The starting design was a 118-residue nanobody (VHH) modelled against a mostly helical surface of an MbcA/ParS/Xre antitoxin family protein from Marinobacter. All structures and outcomes described here were computed predictions, untested by experiment.

Target sequence: MARQNQTAIQSVPTADDSQIHTAIPVVLNILDKWQCTEEEKRALLGQLPRSSFYRLQKTPQSVRVTVDLADRLAYLLNIHAGLRLILSDPESVYGWVRRPNDHVWFRGRSAMEIMASGRMEDLIDVFRHIDAARGGWW

Starting binder, numbered sequentially along the chain: EVQLVESGGGLVQAGGSLRLSCAASGSLFFLYFMRWYRQAPGKQRELVASITAFSDTKYVDSVKGRFTISRDNAENTLYLQMNSLKPEDTAVYYCWDFSERDLLEEYWGQGTQVTVSS

Computed backbone of the complex, before any changes:
Amino acid sequence: MARQNQTAIQSVPTADDSQIHTAIPVVLNILDKWQCTEEEKRALLGQLPRSSFYRLQKTPQSVRVTVDLADRLAYLLNIHAGLRLILSDPESVYGWVRRPNDHVWFRGRSAMEIMASGRMEDLIDVFRHIDAARGGWW
Amino acid sequence: EVQLVESGGGLVQAGGSLRLSCAASGSLFFLYFMRWYRQAPGKQRELVASITAFSDTKYVDSVKGRFTISRDNAENTLYLQMNSLKPEDTAVYYCWDFSERDLLEEYWGQGTQVTVSS
């Protein structure tokens, strides 16, 4: 039996545009709490042009939802949720992504430095690191 | 505001099956990972199963091969199919999510009782 390839990019299984539009303000709030610059936010959301990013901020309901955008919103939300599960205080939950990390996977970089590449793989890898760190059995 | 309502519990003989449901009213159900927990009398609440927004699943060893977590994003419903039930599965089962409004809060359902007789 072939194993499901865990390195493959997976899409959110079911979502319509209105559901994704509801997620946009929530994710932007997370990015604000991470103290992201505009450049970092645009990179995390798929290297968005400035006009597309401003539309996403001002009128999220007007945004054309792509598979890439939906997946990025999902990973960003679930990175926060994972940190919420493994860290006990708000400063740590929101600060973790910016702290330099000496773990061999990070090699002194912060998670934000890695994710700011704009590559989907980097976002997924950070999520998987957090998911593996969750309470003893993930 | 998110509300989580578990149902489908009951009394069943060992070897039997039950299907638990968790109806969620949150607007972001489709993006969250979701979890089932259980709490047996006199014990701490423990994680049973988890499913990501991407349909990846994980289980505690004691239920692997017997329980199946699934989700229906169109109906905002989380499921736990429990087969080959054992008396040690007796517990109150809870679904779990975190708050969309206060990003540091979490939501629990009221729980549904599962009782497995020998």

The binder's CDR1 laid L28, F30, L31, Y32 and F33 against the target and made backbone hydrogen bonds to target N78. In CDR2, F54 rested against target Q10 to V12, A74 and Y75. In CDR3, L103 met target N29 and I30, L104 covered target P90, V93 and Y94, and E106 formed a salt bridge with target R84.

The first step was E105G, in CDR3. Taken alone, this replacement was predicted to bind more tightly than the starting design. The glutamate had only grazed target R84, whereas the glycine hydrogen-bonded to it through the backbone, perhaps because glycine permits conformations that other residues resist. Binder F98 also gained contact with target L85. The variant became the incumbent, the best design so far and the basis for further replacements.

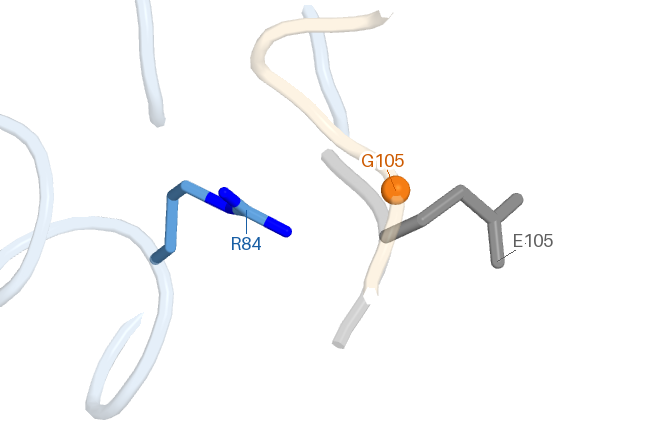
E105G beside target R84, with the old side chain in gray, the new residue in orange and the target in blue. Only one of the repeated predictions is pictured each time, with dashes for its possible hydrogen bonds; the discussion ignores those that don't recur across predictions.

With L103Q, the binder's modelled grip on the target loosened. The leucine had lain against target N29 and I30, with backbone hydrogen bonds to target H80 and R84. Glutamine gave these up and merely brushed target K33 and Y94, and binder L104 lost its own bond to R84. A polar amide probably suited this partly nonpolar site poorly. Leucine was retained.

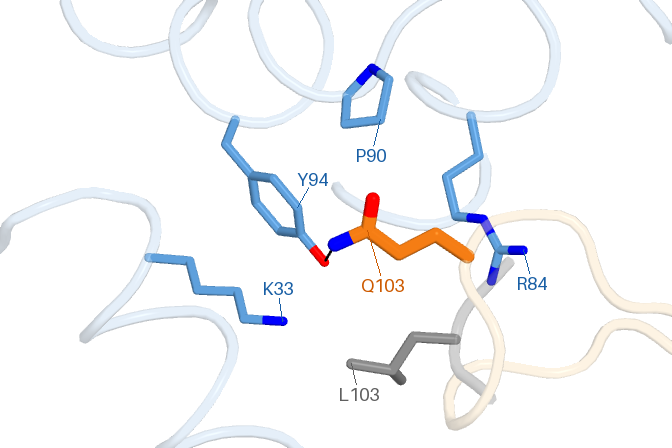
L103Q with target K33, R84, P90 and Y94, the old binder superimposed on the new pose.

By the model's reckoning, the L104M variant was as good a binder as the incumbent. Methionine preserved the backbone hydrogen bond to target R84 and the contacts with P90 and Y94, and also leaned on target R84 and V93. The patch appeared to accept a flexible hydrophobic side chain of similar size, but the added contacts brought no clear benefit and the replacement was not kept.

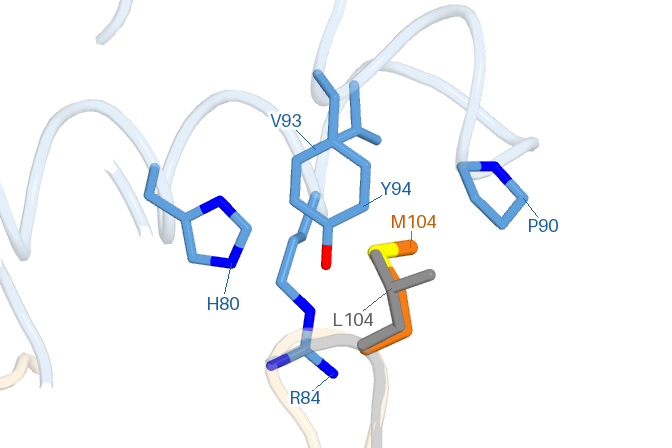
L104M among target H80, R84, P90, V93 and Y94.

With Y59V, in CDR2, the binder was expected to bind about as tightly as before. Tyrosine and valine alike made only glancing contact with target W138, which suggested that the aromatic ring contributed little at this edge of the interface. The incumbent was unchanged.

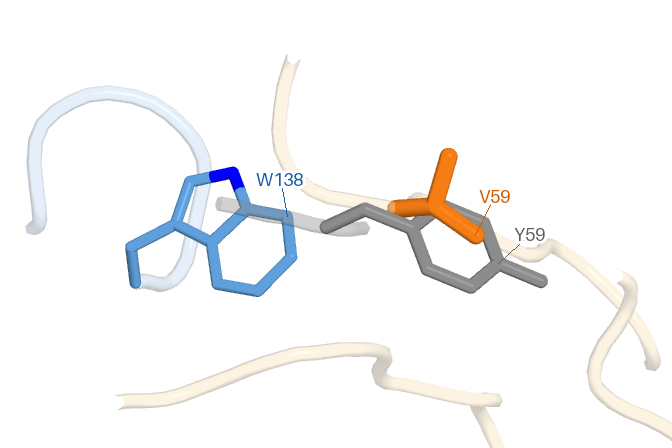
Y59V next to target W138.

The likely effect of L103I, as computed, was weaker binding. Isoleucine held the backbone hydrogen bonds to target H80 and R84 and the contact with I30, but traded packing against target N29 for H80 and Y94. The contacts alone did not explain the decline, although branching next to the backbone may have fitted the site less well than leucine's shape. The replacement was dropped.

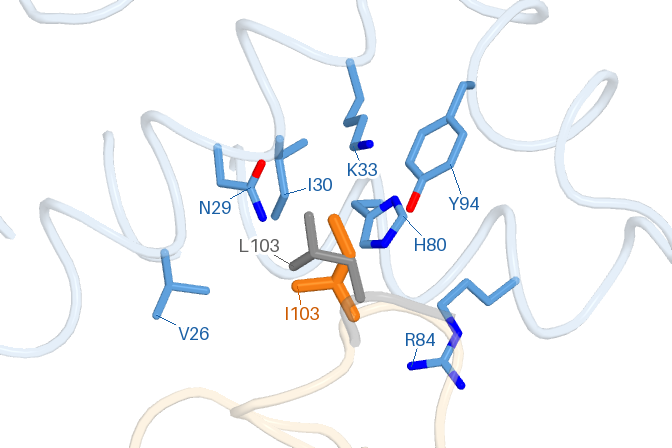
L103I with target N29, I30, H80, R84 and Y94 among the surrounding residues.

Taken alone, A53S in CDR2 gave a variant predicted to bind less tightly than the incumbent. The alanine had sat at the fringe of target V12, P13 and N78, and serine added a hydrogen bond to N78. That bond may not have repaid the cost of taking a hydroxyl out of water. Binder K58 also came near the similarly charged target R134. Alanine stayed.

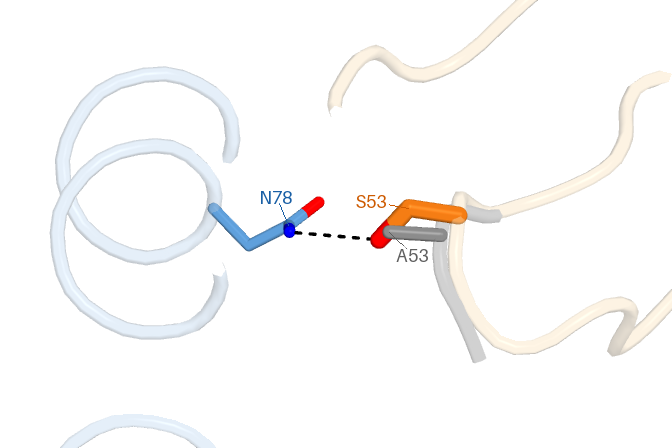
A53S beside target N78.

The predicted grip of the F98P variant neither tightened nor loosened appreciably. In CDR3, the phenylalanine had spanned target A81, R84 and L85, while proline reached only A81. New contacts elsewhere, including binder F33 with target G82 and binder L47 with target W137, may have offset the loss of the aromatic ring. The replacement was not carried forward.

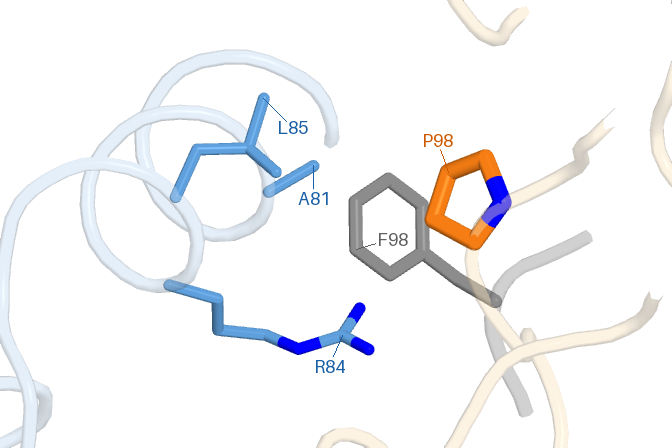
F98P against target A81, R84 and L85.

The model ranked the F54I variant as a weaker binder than the incumbent. This CDR2 phenylalanine had contacted target Q10, A74, Y75, N78 and F127, with a backbone hydrogen bond to Q10. Isoleucine retained only Y75 and F127. The smaller side chain seemed unable to bridge the target's N-terminal loop and its helices, and phenylalanine was kept.

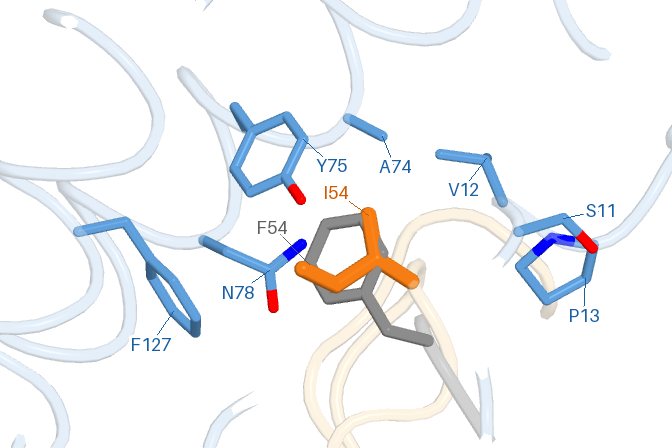
F54I with target S11, V12, P13, A74, Y75, N78 and F127.

With F54L, the binder was expected to bind less tightly. Leucine reached target Q10 and Y75 but lost A74, N78, F127 and the backbone hydrogen bond. Together with the isoleucine result, this suggested that the site rewarded a broad, flat ring over hydrophobicity alone. The incumbent stood.

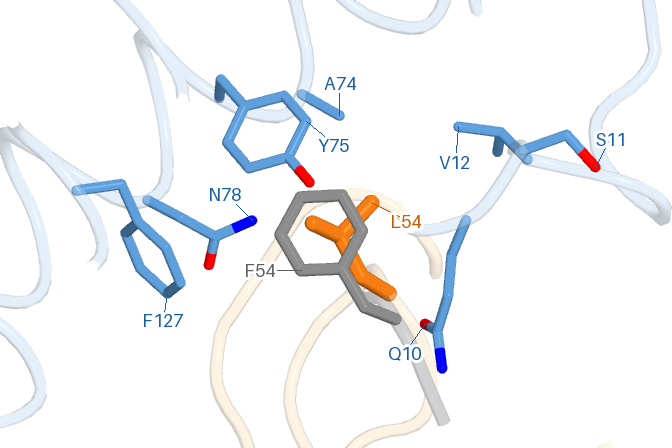
F54L with target Q10, S11, V12, A74, Y75, N78 and F127.

The predicted effect of L104I was to weaken binding. Isoleucine maintained the backbone hydrogen bond to target R84 and the contacts with P90 and Y94, and added V93, so the contacts offered no explanation. Since methionine had been tolerated, branching close to the backbone was a possible cause. Leucine remained in place.

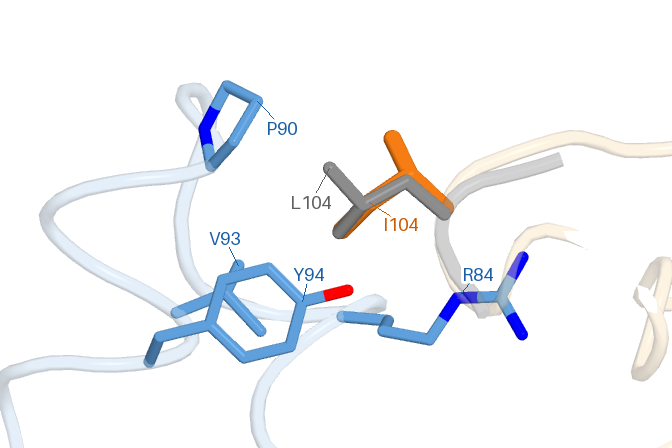
L104I beside target R84, P90, V93 and Y94.

On its own, L103T yielded a variant computed to bind less tightly than the incumbent. Threonine kept the backbone hydrogen bond to target R84 but lost the one to H80, along with the packing against N29 and I30. Binder L104 also lost its bond to R84. Glutamine, isoleucine and threonine had all given up target N29, consistent with a need for leucine's reach and shape. Threonine was not adopted.

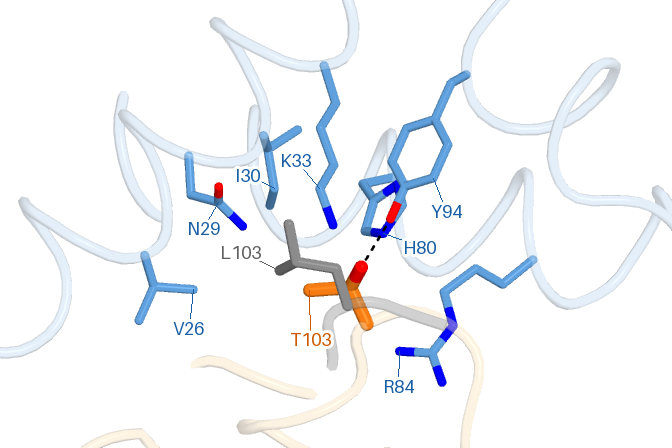
L103T with target V26, N29, I30, K33, H80, R84 and Y94.

With E106W, in CDR3, the modelled grip on the target tightened. In the incumbent, the glutamate had only skimmed target R84. Tryptophan lay against R84 and L85 and hydrogen-bonded to the R84 backbone. An indole can cover the nonpolar parts of arginine and leucine while donating a hydrogen bond, which plausibly explained the gain. The pose also shifted, taking binder F33 off target L85 and onto Y75 and N78, so the benefit may not have been purely local. E105G/E106W became the incumbent.

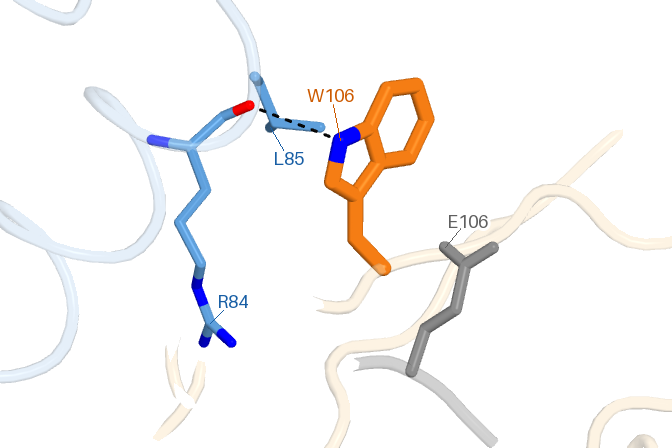
E106W against target R84 and L85.

By the model's reckoning, the F33L variant was a far weaker binder than the new incumbent. The CDR1 ring had nestled against target Y75, N78 and F127, whereas leucine kept only the backbone hydrogen bond to N78. The salt bridge from binder R35 to target D131 also disappeared, as did the contact of binder K58 with target W137. The ring probably both filled an aromatic site and steadied nearby interactions. It was retained.

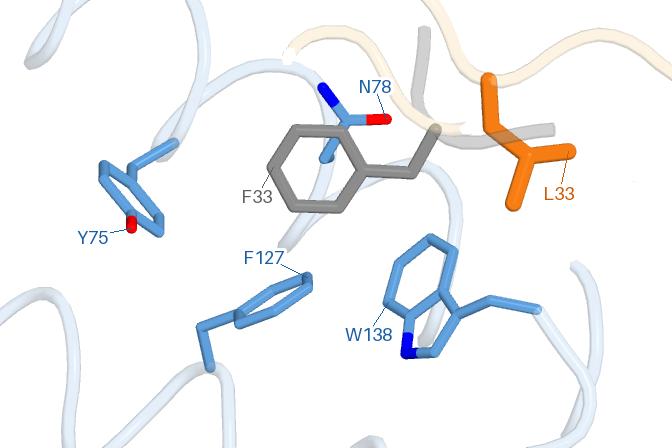
F33L among target Y75, N78, F127 and W138.

With R35Q, also in CDR1, the binder was expected to bind less tightly. The arginine had paired with target D131 while lying close to the positive target R134. Glutamine removed that repulsion and hydrogen-bonded to R134, but the salt bridge was gone and the pose shifted, separating binder L28 from target L77 and binder F30 from target I20. The charge pair appeared to be worth more than the repulsion cost, and arginine stayed.

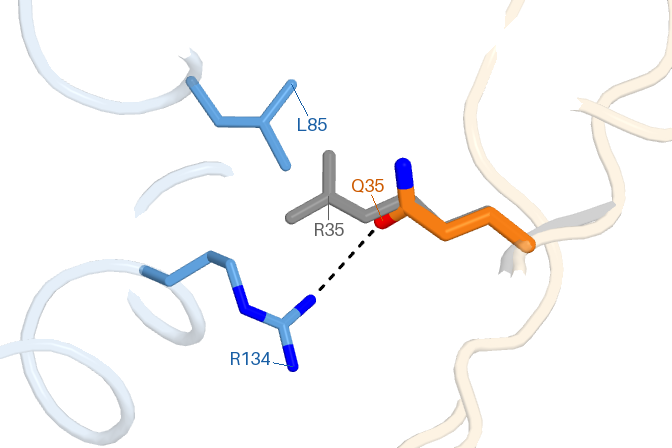
R35Q with target L85 and R134, the old binder superimposed on the new pose.

The computed effect of R101L was that binding became neither clearly stronger nor weaker. Neither residue at this CDR3 position made lasting contact with the target, so exchanging a charge for a hydrophobic group presumably had little to act on. The incumbent was kept.

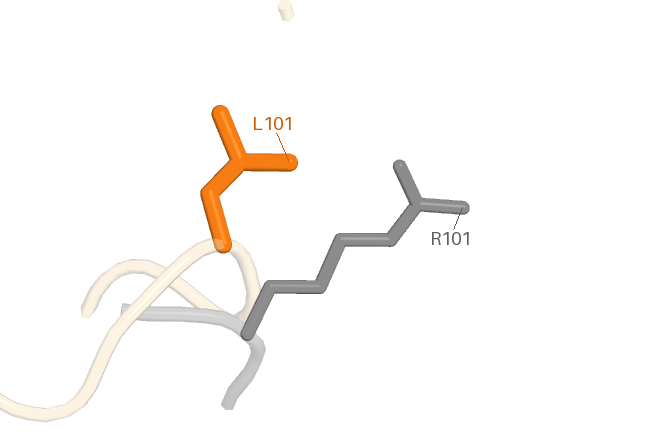
R101L, with no target residue near enough to be drawn.

Taken alone, L31F in CDR1 gave a variant predicted to bind far less tightly than the incumbent. Leucine had fitted against target V12, A74 and L77. Phenylalanine kept A74, L77 and the backbone hydrogen bond to target N78, but left V12 for Q19, I20 and A23. Meanwhile binder F30 lost target I20 and binder W96 lost target R134. The larger ring may have crowded its neighbour, though the contacts did not fully account for so large a drop. The replacement was discarded.

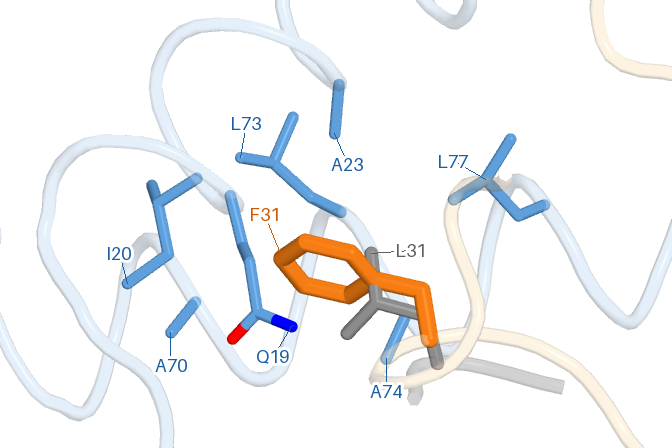
L31F with target Q19, I20, A23, A70, L73, A74 and L77.

The predicted grip of the L104G variant loosened. Leucine had covered target P90, V93 and Y94, while glycine left that patch bare and made only faint contact with target R84. Unlike neighbouring position 105, this position appeared to need a side chain to bury nonpolar surface. Leucine was retained.

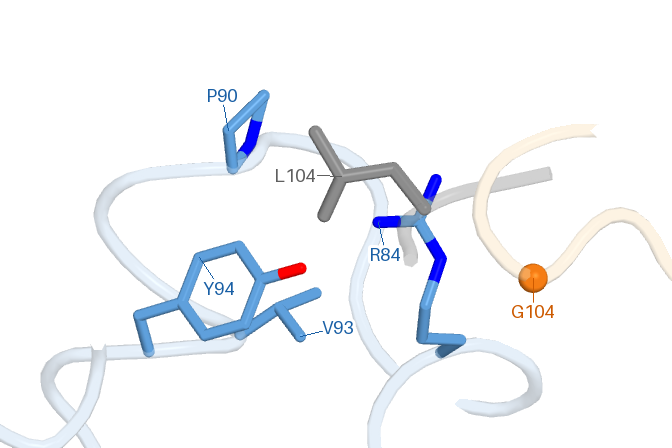
L104G beside target R84, P90, V93 and Y94.

In the model's estimate, the I51V variant was about as good a binder as the incumbent. This CDR2 isoleucine had been in marginal contact with target W138, and valine had no persistent contact. Binder F54 lost its packing against target Q10 without evident cost. The position seemed peripheral to binding, and the replacement was not taken up.

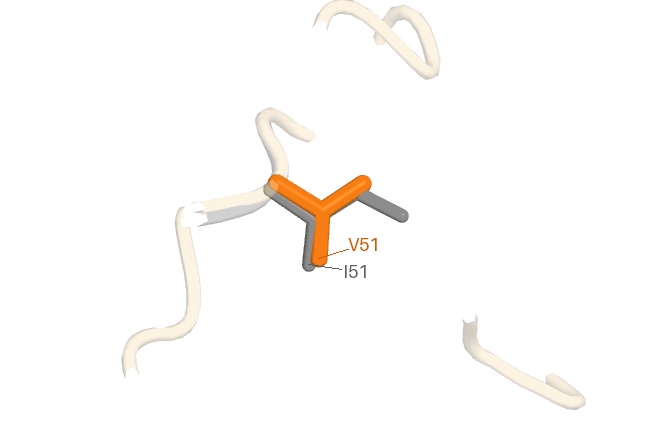
I51V, with no target residue within drawing range.

The best design overall was E105G/E106W. It ranked far above the starting design in predicted binding, and its interface was modelled with confidence.

Final sequence: EVQLVESGGGLVQAGGSLRLSCAASGSLFFLYFMRWYRQAPGKQRELVASITAFSDTKYVDSVKGRFTISRDNAENTLYLQMNSLKPEDTAVYYCWDFSERDLLGWYWGQGTQVTVSS

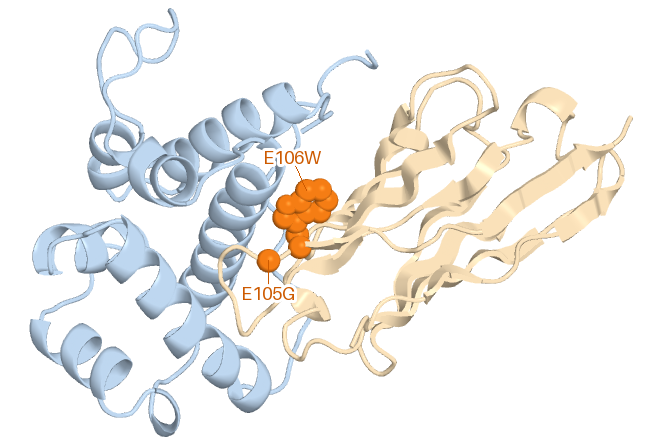
The whole final complex, with the target in pale blue, the binder in pale orange and the replacements E105G/E106W as orange spheres.

Against this target, the predictions favored a binder that combined closely fitted hydrophobic side chains with backbone hydrogen bonds to target N78, H80 and R84. In CDR1 and CDR2, they favored aromatic rings at binder positions 33 and 54 around target Y75, leucine at 31 against target V12, A74 and L77, and arginine at 35 opposite target D131. In CDR3, they favored leucine at 103 against target N29 and I30, and leucine or methionine at 104 over target P90, V93 and Y94. Both gains arose near target R84, with glycine at binder position 105 bonding through its backbone and tryptophan at 106 covering R84 and L85, each in place of a glutamate.

The replacements most strongly disfavored were shrinking binder F33 to leucine and enlarging L31 to phenylalanine. The predictions also argued against aliphatic residues at 54, isoleucine at 103 or 104, polar residues at 103, glycine at 104, serine at 53 and glutamine at 35. Binder positions 51, 59, 98 and 101 each tolerated the replacement tried there without benefit. An added contact or hydrogen bond did not by itself signal stronger predicted binding, which seemed to depend more on how well each side chain's shape matched its site.